# Fitting a minibinder to a putative restriction endonuclease domain

A surface that mixes greasy and polar groups is an awkward thing to bind. Covering its hydrophobic side chains pays, but every hydroxyl or charge covered along with them loses water and needs a new partner. That is the problem here, on a bacterial protein containing a putative restriction endonuclease domain. All structures and binding outcomes below are computed predictions, not experimental measurements.

Target sequence: MAVALEKRTYTIDDLWELSHRSDKRLELVKGELRELAPANDEHGYVASQLLLVVAQFVKQHRLGYTFAAETGFVLSEEPATVRAPDFAFVSRERAPEDWSRHFARYIPDLVAEVVSPNDTFTEVTEKVDDWLRAGVRVVWVVDPAQQTVRVYRPDQPVRVLRAEDTLSGEEVLPGFECKVSEIFAR

Starting minibinder: RRRRGGRLTPAERRQAREDAEKAVREIRTFREMLAAGDVLPVIRQHAILMIERFADKLERIAAL

Structure prediction before any mutation:
């Protein structure tokens, strides 16, 4: 049939199959398939800078594993939810012994989401809520336009860090500190 | 200069209208999120602050 079928509820298996047939970034939110727009150059640059700083620290201190964009994490089987954060850290406590070579069925300790001008605040807030409910301990929302980092934890008020402030890994990345301005610096 | 004389250009008026429409949609979506009643405390606090932020933005646009 040349005409697209009516909207339907997708499974994790459906997403896995579709992801292998497409170069597009796909997510699944409560059974709804979502296609993500390509990142702009500023978003890509900032995401890479954050990954560089954190991944070096994680590797040096053998704290666990970091994951770049496009890594799918299963947050729920029913309703099916799979999100691909811009950056994730999984502690050795949460990490599997071996890679599954599938979507990750374990939950990050830390997730970072880098926002773009076209993202709505409600869309970003929905993502943060999904991550925290799934058991992520801290979410960093990185905003290149404002040069801020918002730190979300389930039992604390949101903290807004500005360029002059220090981003701390607290208990999730013990000893990690980074000046917020360094994340955005060219 | 396009702003000499104190009036908004047609493009500036269109942008202001679009900004206001977006702010209203964001407020409505945050309100719906809060009304669902099953949000984490940090998300509830954040949604309330964002509603206030967008309301402030609408006041500024209304003053143009």
């Amino acid at each position: 049939m040349a005409v697209a079928l009516e909207k339907r509820t997708y499974t994790i298996d459906d997403l896995w199959e579709l992801s292998h047939r497409s170069d597009k970034r796909l997510e699944l939110v409560k059974g709804e398939l979502r296609e993500l727009a390509p990142a702009n150059d500023e978003h890509g640059y900032v995401a890479s800078q954050l990954l560089l700083v954190v991944a070096q620290f994680v590797k040096q201190h053998r704290l666990g594993y970091t994951f770049a964009a496009e890594t799918g994490f299963v947050l729920s089987e029913e309703p099916a939810t799979v999100r691909a954060p811009d950056f994730a850290f999984v502690s050795r406590e949460r990490a599997p012994e071996d890679w599954s070579r599938h979507f990750a069925r374990y939950i990050p300790d830390l997730v970072a989401e880098v926002v773009s001008p076209n993202d709505t605040f409600t869309e970003v807030t929905e993502k943060v809520d999904d991550w925290l409910r799934a058991g992520v301990r801290v979410v960093w929302v990185v905003d290149p336009a404002q040069q801020t980092v918002r730190v979300y934890r389930p039992d604390q008020p949101v903290r807004v860090l500005r360029a002059e402030d220090t981003l701390s890994g607290e208990e999730v990345l013990p000893g990690f500190e980074c000046k917020v301005s360094e994340i955005f610096a060219r | 200069r396009r702003r000499r004389g104190g009036r908004l250009t047609p493009a500036e008026r269109r942008q202001a209208r679009e900004d206001a429409e977006k702010a209203v949609r964001e407020i409505r979506t945050f309100r719906e999120m809060l009304a669902a009643g099953d949000v984490l405390p940090v998300i509830r606090q954040h949604a309330i602050l964002m509603i206030e932020r967008f309301a402030d933005k609408l006041e500024r646009i209304a003053a143009l």

The binder has 64 residues, so every residue numbered above 100 belongs to the target. The site comprises a helix carrying Phe121, Thr122, Thr125, Val128, Asp129, Leu132 and Arg133, a strand carrying Arg150 and Tyr152, and nearby loops. The binder meets it with two helices and their connecting loop. Each round modifies the current lead, initially the starting design.

## Round 1: Asp38 and Met50

Asparagine in place of Asp38 and phenylalanine in place of Met50 give weaker predicted binding than the current lead. The binder's loop residue Asp38 forms a salt bridge with the target's Arg133, which neutral asparagine cannot do. Met50, on the second helix, lies against Phe121, where a rigid ring may fit less easily. The variant has no reliable modelled position, so both explanations are inferences.

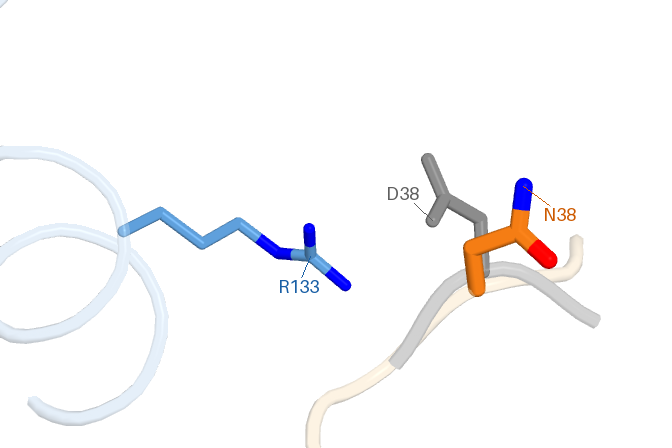
Asparagine in place of Asp38 near Arg133, with the old side chain gray, the new one orange and the target's residues blue. Throughout, dashed lines are the polar contacts of just the one model drawn; a bond that most other predictions lack is treated as absent in the text.

## Round 2: Met33 and Pro41

With tyrosine in place of Met33 and methionine in place of Pro41, binding is presumably reduced. Met33, on the first helix, rests on the target's Thr125, while Pro41 only grazes Pro154. Tyrosine could crowd the interface, and losing proline could loosen the start of the second helix, but the predicted arrangement is too uncertain to tell.

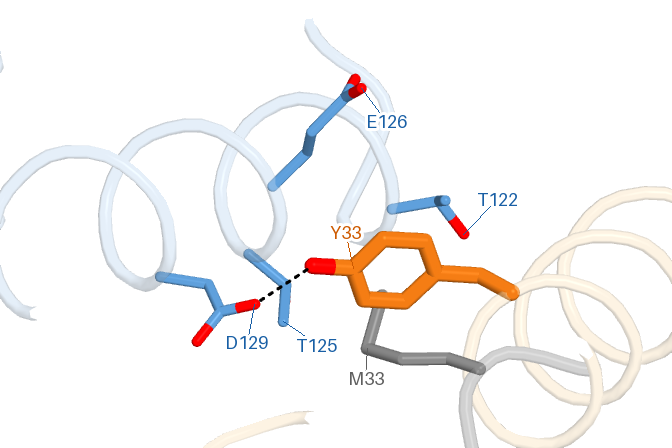
Tyrosine in place of Met33, with the target's Thr122, Thr125, Glu126 and Asp129.

## Round 3: Met33 and His46

According to the prediction, asparagine in place of Met33 and methionine in place of His46 make binding much worse. His46, on the second helix, touches Thr125 and hydrogen-bonds to the target's Tyr152. Methionine is a poor partner for that hydroxyl, and asparagine offers Thr125 less nonpolar surface. No dependable complex emerges to show which matters.

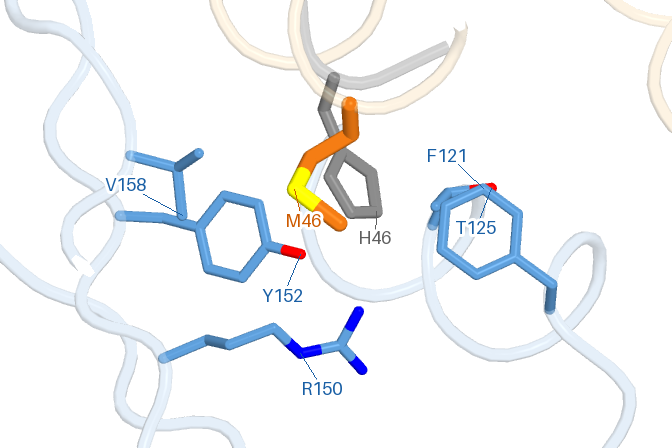
Methionine in place of His46, with the target's Phe121, Thr125, Arg150, Tyr152 and Val158.

## Round 4: Phe30 and Ile43

With methionine in place of Phe30 and tyrosine in place of Ile43, affinity declines sharply in silico. Phe30, on the first helix, covers the target's Phe121, Thr122 and Thr125. Ile43, on the second, nestles against Thr125, Val128 and Asp129. The variant cannot be placed reliably, perhaps because one spot loses a flat ring while the other receives an oversized one.

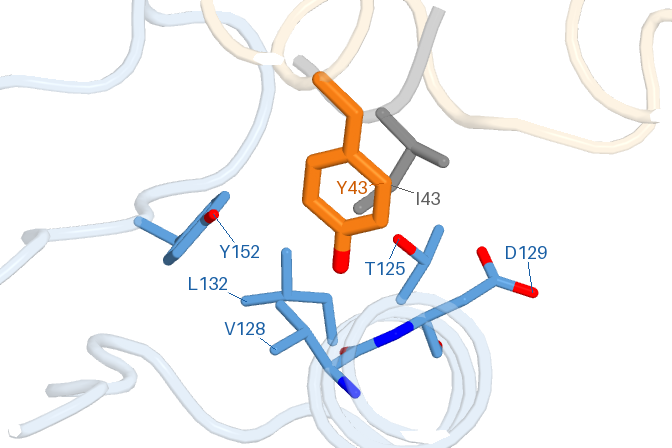
Tyrosine in place of Ile43, with the target's Thr125, Val128, Asp129, Leu132 and Tyr152.

## Round 5: Glu26 and Val39

Serine in place of Glu26 and glutamine in place of Val39 disfavor predicted binding, and leave the binder's position uncertain. Val39, in the loop, merely brushes Arg133. Glu26, on the first helix, hydrogen-bonds to the target's Thr122 side chain and to the backbone of Phe121 and Thr122. A helix's first turn exposes amide groups that suit a carboxylate, and serine is probably too short to provide this cap.

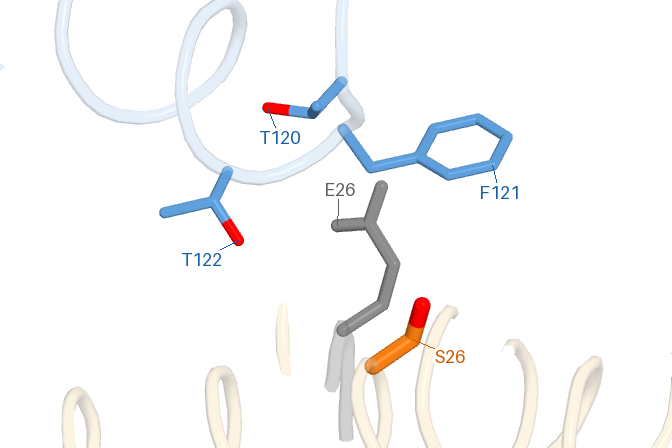
Serine in place of Glu26, with the target's Thr120, Phe121 and Thr122.

## Round 6: Asp38 and Ile43

Leucine in place of Asp38 and methionine in place of Ile43 yield a variant expected to bind far more weakly. Leucine cannot pair with the charge of Arg133. Methionine stays hydrophobic but lacks isoleucine's compact, branched shape against Val128. Either could contribute, and there is no trustworthy complex to inspect.

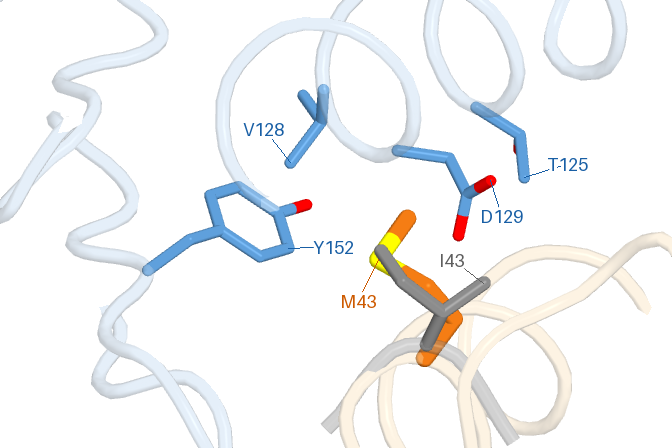
Methionine in place of Ile43, with the target's Thr125, Val128, Asp129 and Tyr152.

## Round 7: Glu26 and Phe54

With tyrosine in place of Glu26 and tryptophan in place of Phe54, predicted binding is greatly reduced. The capping carboxylate is gone, and Phe54, which leans on the target's Phe121 from the second helix, gives way to a larger ring system. Crowding around Phe121 is plausible, though the variant's placement is unresolved.

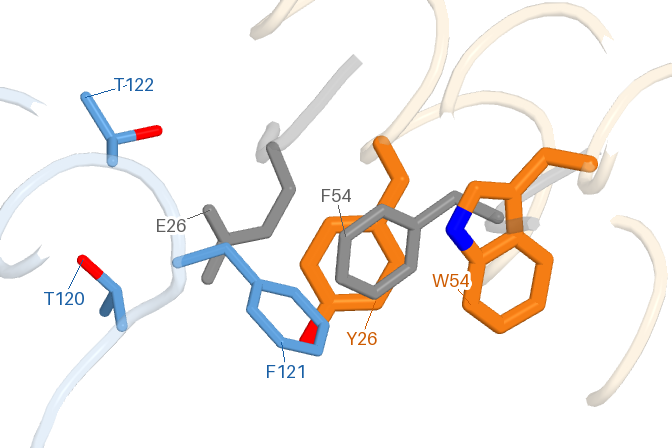
Tyrosine in place of Glu26 and tryptophan in place of Phe54, with the target's Thr120, Phe121 and Thr122.

## Round 8: Thr29 and Phe30

With alanine in place of Thr29 and tyrosine in place of Phe30, the variant is predicted to bind far better, and it becomes the current lead. Alanine still touches the target's Thr122. Tyrosine keeps the ring's packing and adds hydrogen bonds to Thr125 and the Phe121 backbone, so it seems to satisfy polar groups as it covers them.

The binder's Val39 and Leu40 also engage Asp129, while Val42 loses contact with Val158, and Ile43 with Thr125. The replacements arrive together, so neither can claim the gain alone.

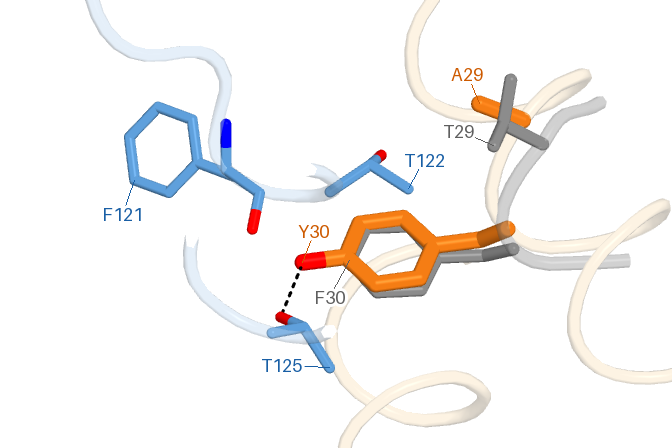
Tyrosine in place of Phe30 and alanine in place of Thr29, with the target's Phe121, Thr122 and Thr125.

## Round 9: Glu26 and Asp38

Isoleucine in place of Glu26 and glutamine in place of Asp38 lower the computed affinity relative to the current lead. Isoleucine touches Phe121 but gives up glutamate's hydrogen bonds. Position 38 keeps its backbone hydrogen bond to Arg133, and the current lead shows no salt bridge there to lose. The missing cap is therefore the likelier cause.

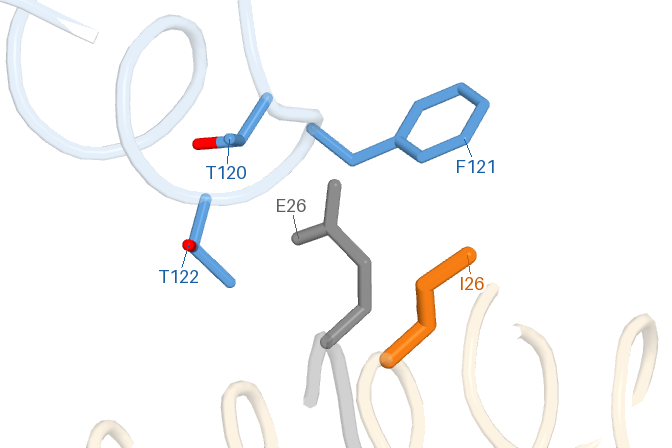
Isoleucine in place of Glu26, with the target's Thr120, Phe121 and Thr122.

## Round 10: Leu40 and His46

Methionine in place of Leu40 and glycine in place of His46 have a roughly neutral influence on predicted binding, and the current lead stays. Methionine preserves the loop's contacts with Asp129, Leu132 and Arg133 and also reaches Pro154. Glycine loses histidine's packing and its bond to Tyr152, while the binder's Gln45 picks up Pro157 and the Val158 backbone. Either the gains offset the losses or histidine contributes little.

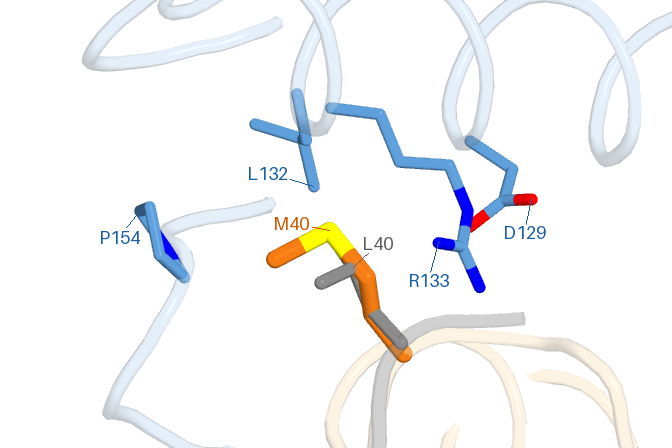
Methionine in place of Leu40, with the target's Asp129, Leu132, Arg133 and Pro154.

## Round 11: Ala29 and Phe54

Threonine in place of Ala29 and arginine in place of Phe54 make modelled binding much weaker. Threonine only skims Thr122, and arginine abandons Phe121 without finding a lasting partner. The binder's Glu26 also loses Thr120 and Phe121, suggesting that the disturbance spreads to the cap.

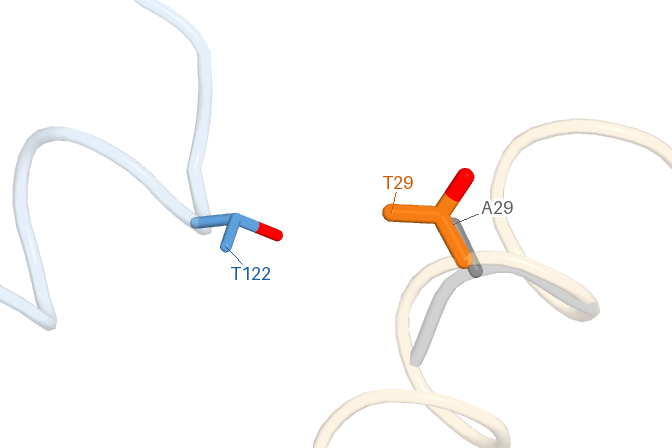
Threonine in place of Ala29 near the target's Thr122, with the old binder laid onto the new pose.

## Round 12: Leu40 and Ile43

With methionine in place of Leu40 and asparagine in place of Ile43, binding is presumably much reduced, and no reliable arrangement is found. Since Met40 is tolerated alongside Gly46 in round 10, suspicion falls on Asn43. It would put a polar amide where isoleucine covers the target's hydrophobic Val128.

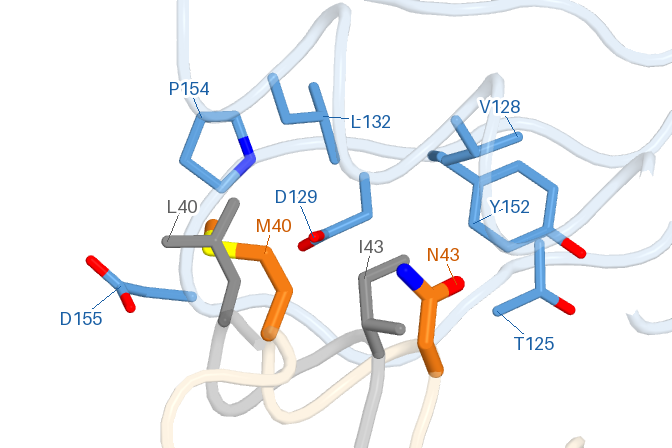
Asparagine in place of Ile43 and methionine in place of Leu40, with target residues including Val128, Asp129, Leu132 and Pro154.

## Round 13: Tyr30 and Phe54

The prediction has isoleucine in place of Tyr30 and tyrosine in place of Phe54 binding worse than the current lead. Isoleucine retains packing on Phe121 and Thr122 but loses Thr125 and tyrosine's hydrogen bonds. Tyr54 makes only glancing contact with Phe121, and Glu26 loses its bonds to Thr122. The grip on the start of the target helix appears to loosen.

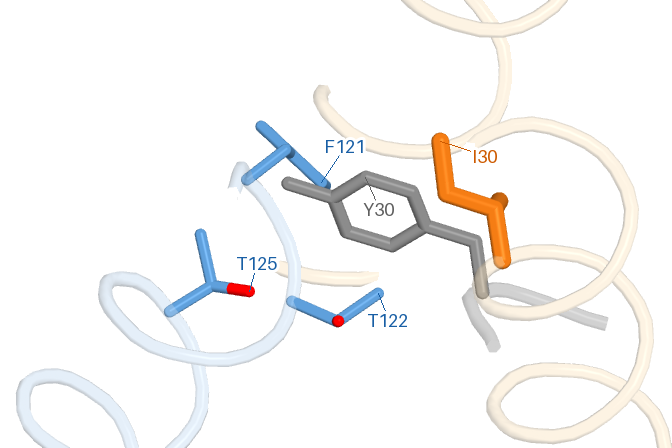
Isoleucine in place of Tyr30, with the target's Phe121, Thr122 and Thr125.

## Round 14: Glu26 and Ile43

In silico, lysine in place of Glu26 and leucine in place of Ile43 bring a steep decline in affinity. Lysine offers a positive charge where the target helix should prefer a negative one. Leucine matches isoleucine's size but branches farther out, which may alter the fit against Val128. With the placement uncertain, their effects cannot be separated.

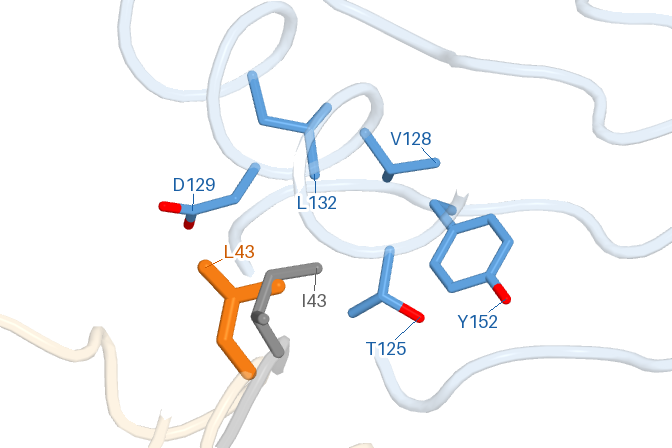
Leucine in place of Ile43, laid onto the earlier design's pose, with the target's Thr125, Val128, Asp129, Leu132 and Tyr152.

## Round 15: Ala29 and Tyr30

Serine in place of Ala29 and phenylalanine in place of Tyr30 work against predicted binding. Both retain the earlier packing, but the hydrogen bonds to the target's Thr125 and Phe121 backbone vanish. This supports a role for tyrosine's hydroxyl, although serine, which favors helices less than alanine does, may share responsibility.

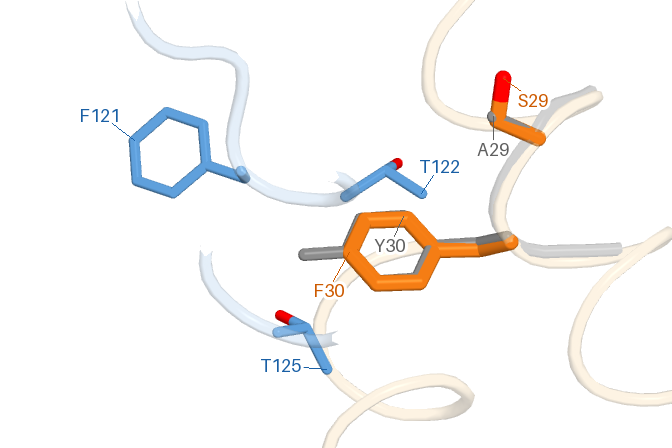
Phenylalanine in place of Tyr30 and serine in place of Ala29, with the target's Phe121, Thr122 and Thr125.

## Round 16: Glu26 and Ala29

Alanine in place of Glu26 and glutamate in place of Ala29 give far weaker computed binding. Ala26 makes no sustained contact with the target. Glu29 hydrogen-bonds to Thr122 but does not recover the backbone bonds, so a carboxylate one helical turn away is apparently no substitute.

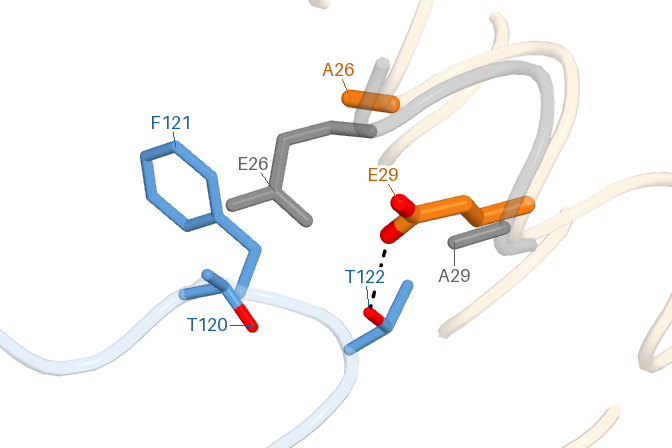
Alanine in place of Glu26 and glutamate in place of Ala29, with the target's Thr120, Phe121 and Thr122.

## Round 17: Ala29 and Val42

With glutamine in place of Ala29 and isoleucine in place of Val42, binding is expected to fall. Glutamine still touches Thr122, and isoleucine, early in the second helix, extends valine's contact with Pro154 to Gln156 and Val158. The contacts do not explain the decline.

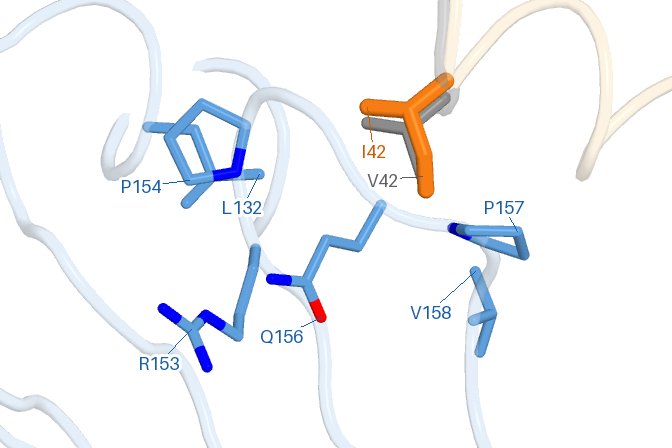
Isoleucine in place of Val42, with target residues including Pro154, Gln156 and Val158.

## Round 18: Val24 and His46

With arginine in place of Val24 and glutamate in place of His46, the variant is predicted to bind better, and it becomes the current lead. Position 24, on the first helix, has no lasting target contact before or after. Glutamate gives up histidine's packing on Thr125 and Val158, keeps the bond to Tyr152 and adds a salt bridge with Arg150. Tyr30 also gains a bond to the Thr122 backbone. The charge pair is the likeliest explanation, though an indirect effect of Arg24 remains possible.

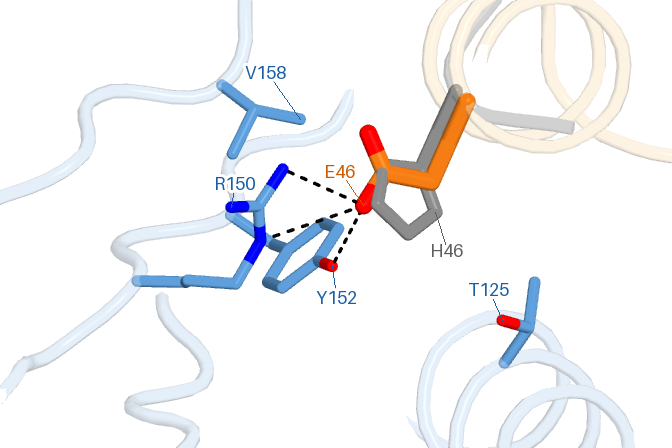
Glutamate in place of His46, with the target's Thr125, Arg150, Tyr152 and Val158.

## The resulting design

The best design overall carries Ala29 and Tyr30 from round 8, and Arg24 and Glu46 from round 18. It is predicted to bind far better than the starting design, and its interface is modelled with confidence.

Final sequence: RRRRGGRLTPAERRQAREDAEKARREIRAYREMLAAGDVLPVIRQEAILMIERFADKLERIAAL

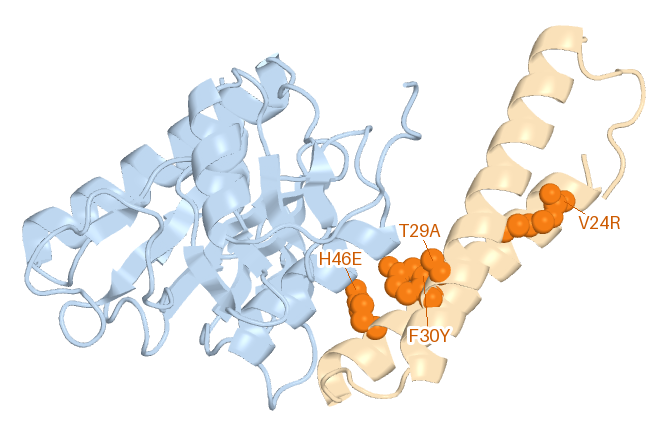
The whole final complex, with the target pale blue, the binder pale orange and the side chains that differ from the start as orange spheres.

## What this target wants from a binder

At the start of the target helix, the predictions favor glutamate at binder position 26 to cap the backbone, a small alanine at 29 beside Thr122, and tyrosine at 30 to combine packing with hydrogen bonding. Met50 and Phe54 supply hydrophobic cover for Phe121.

Farther along, they favor isoleucine at 43 against Val128, methionine at 33 against Thr125, and leucine or perhaps methionine at 40 against Leu132. Acidic residues suit the target's arginines: Asp38 pairs with Arg133 in the final model, and Glu46 with Arg150 while also bonding to Tyr152.

The predictions discourage removing or relocating the carboxylate at 26, dropping the hydroxyl at 30, enlarging 29, and putting bulkier or more polar groups at 54. Every variant that replaces Ile43 fares much worse, even with a similar hydrophobic residue. Because all replacements come in pairs, these preferences are inferences, firmest where several rounds agree.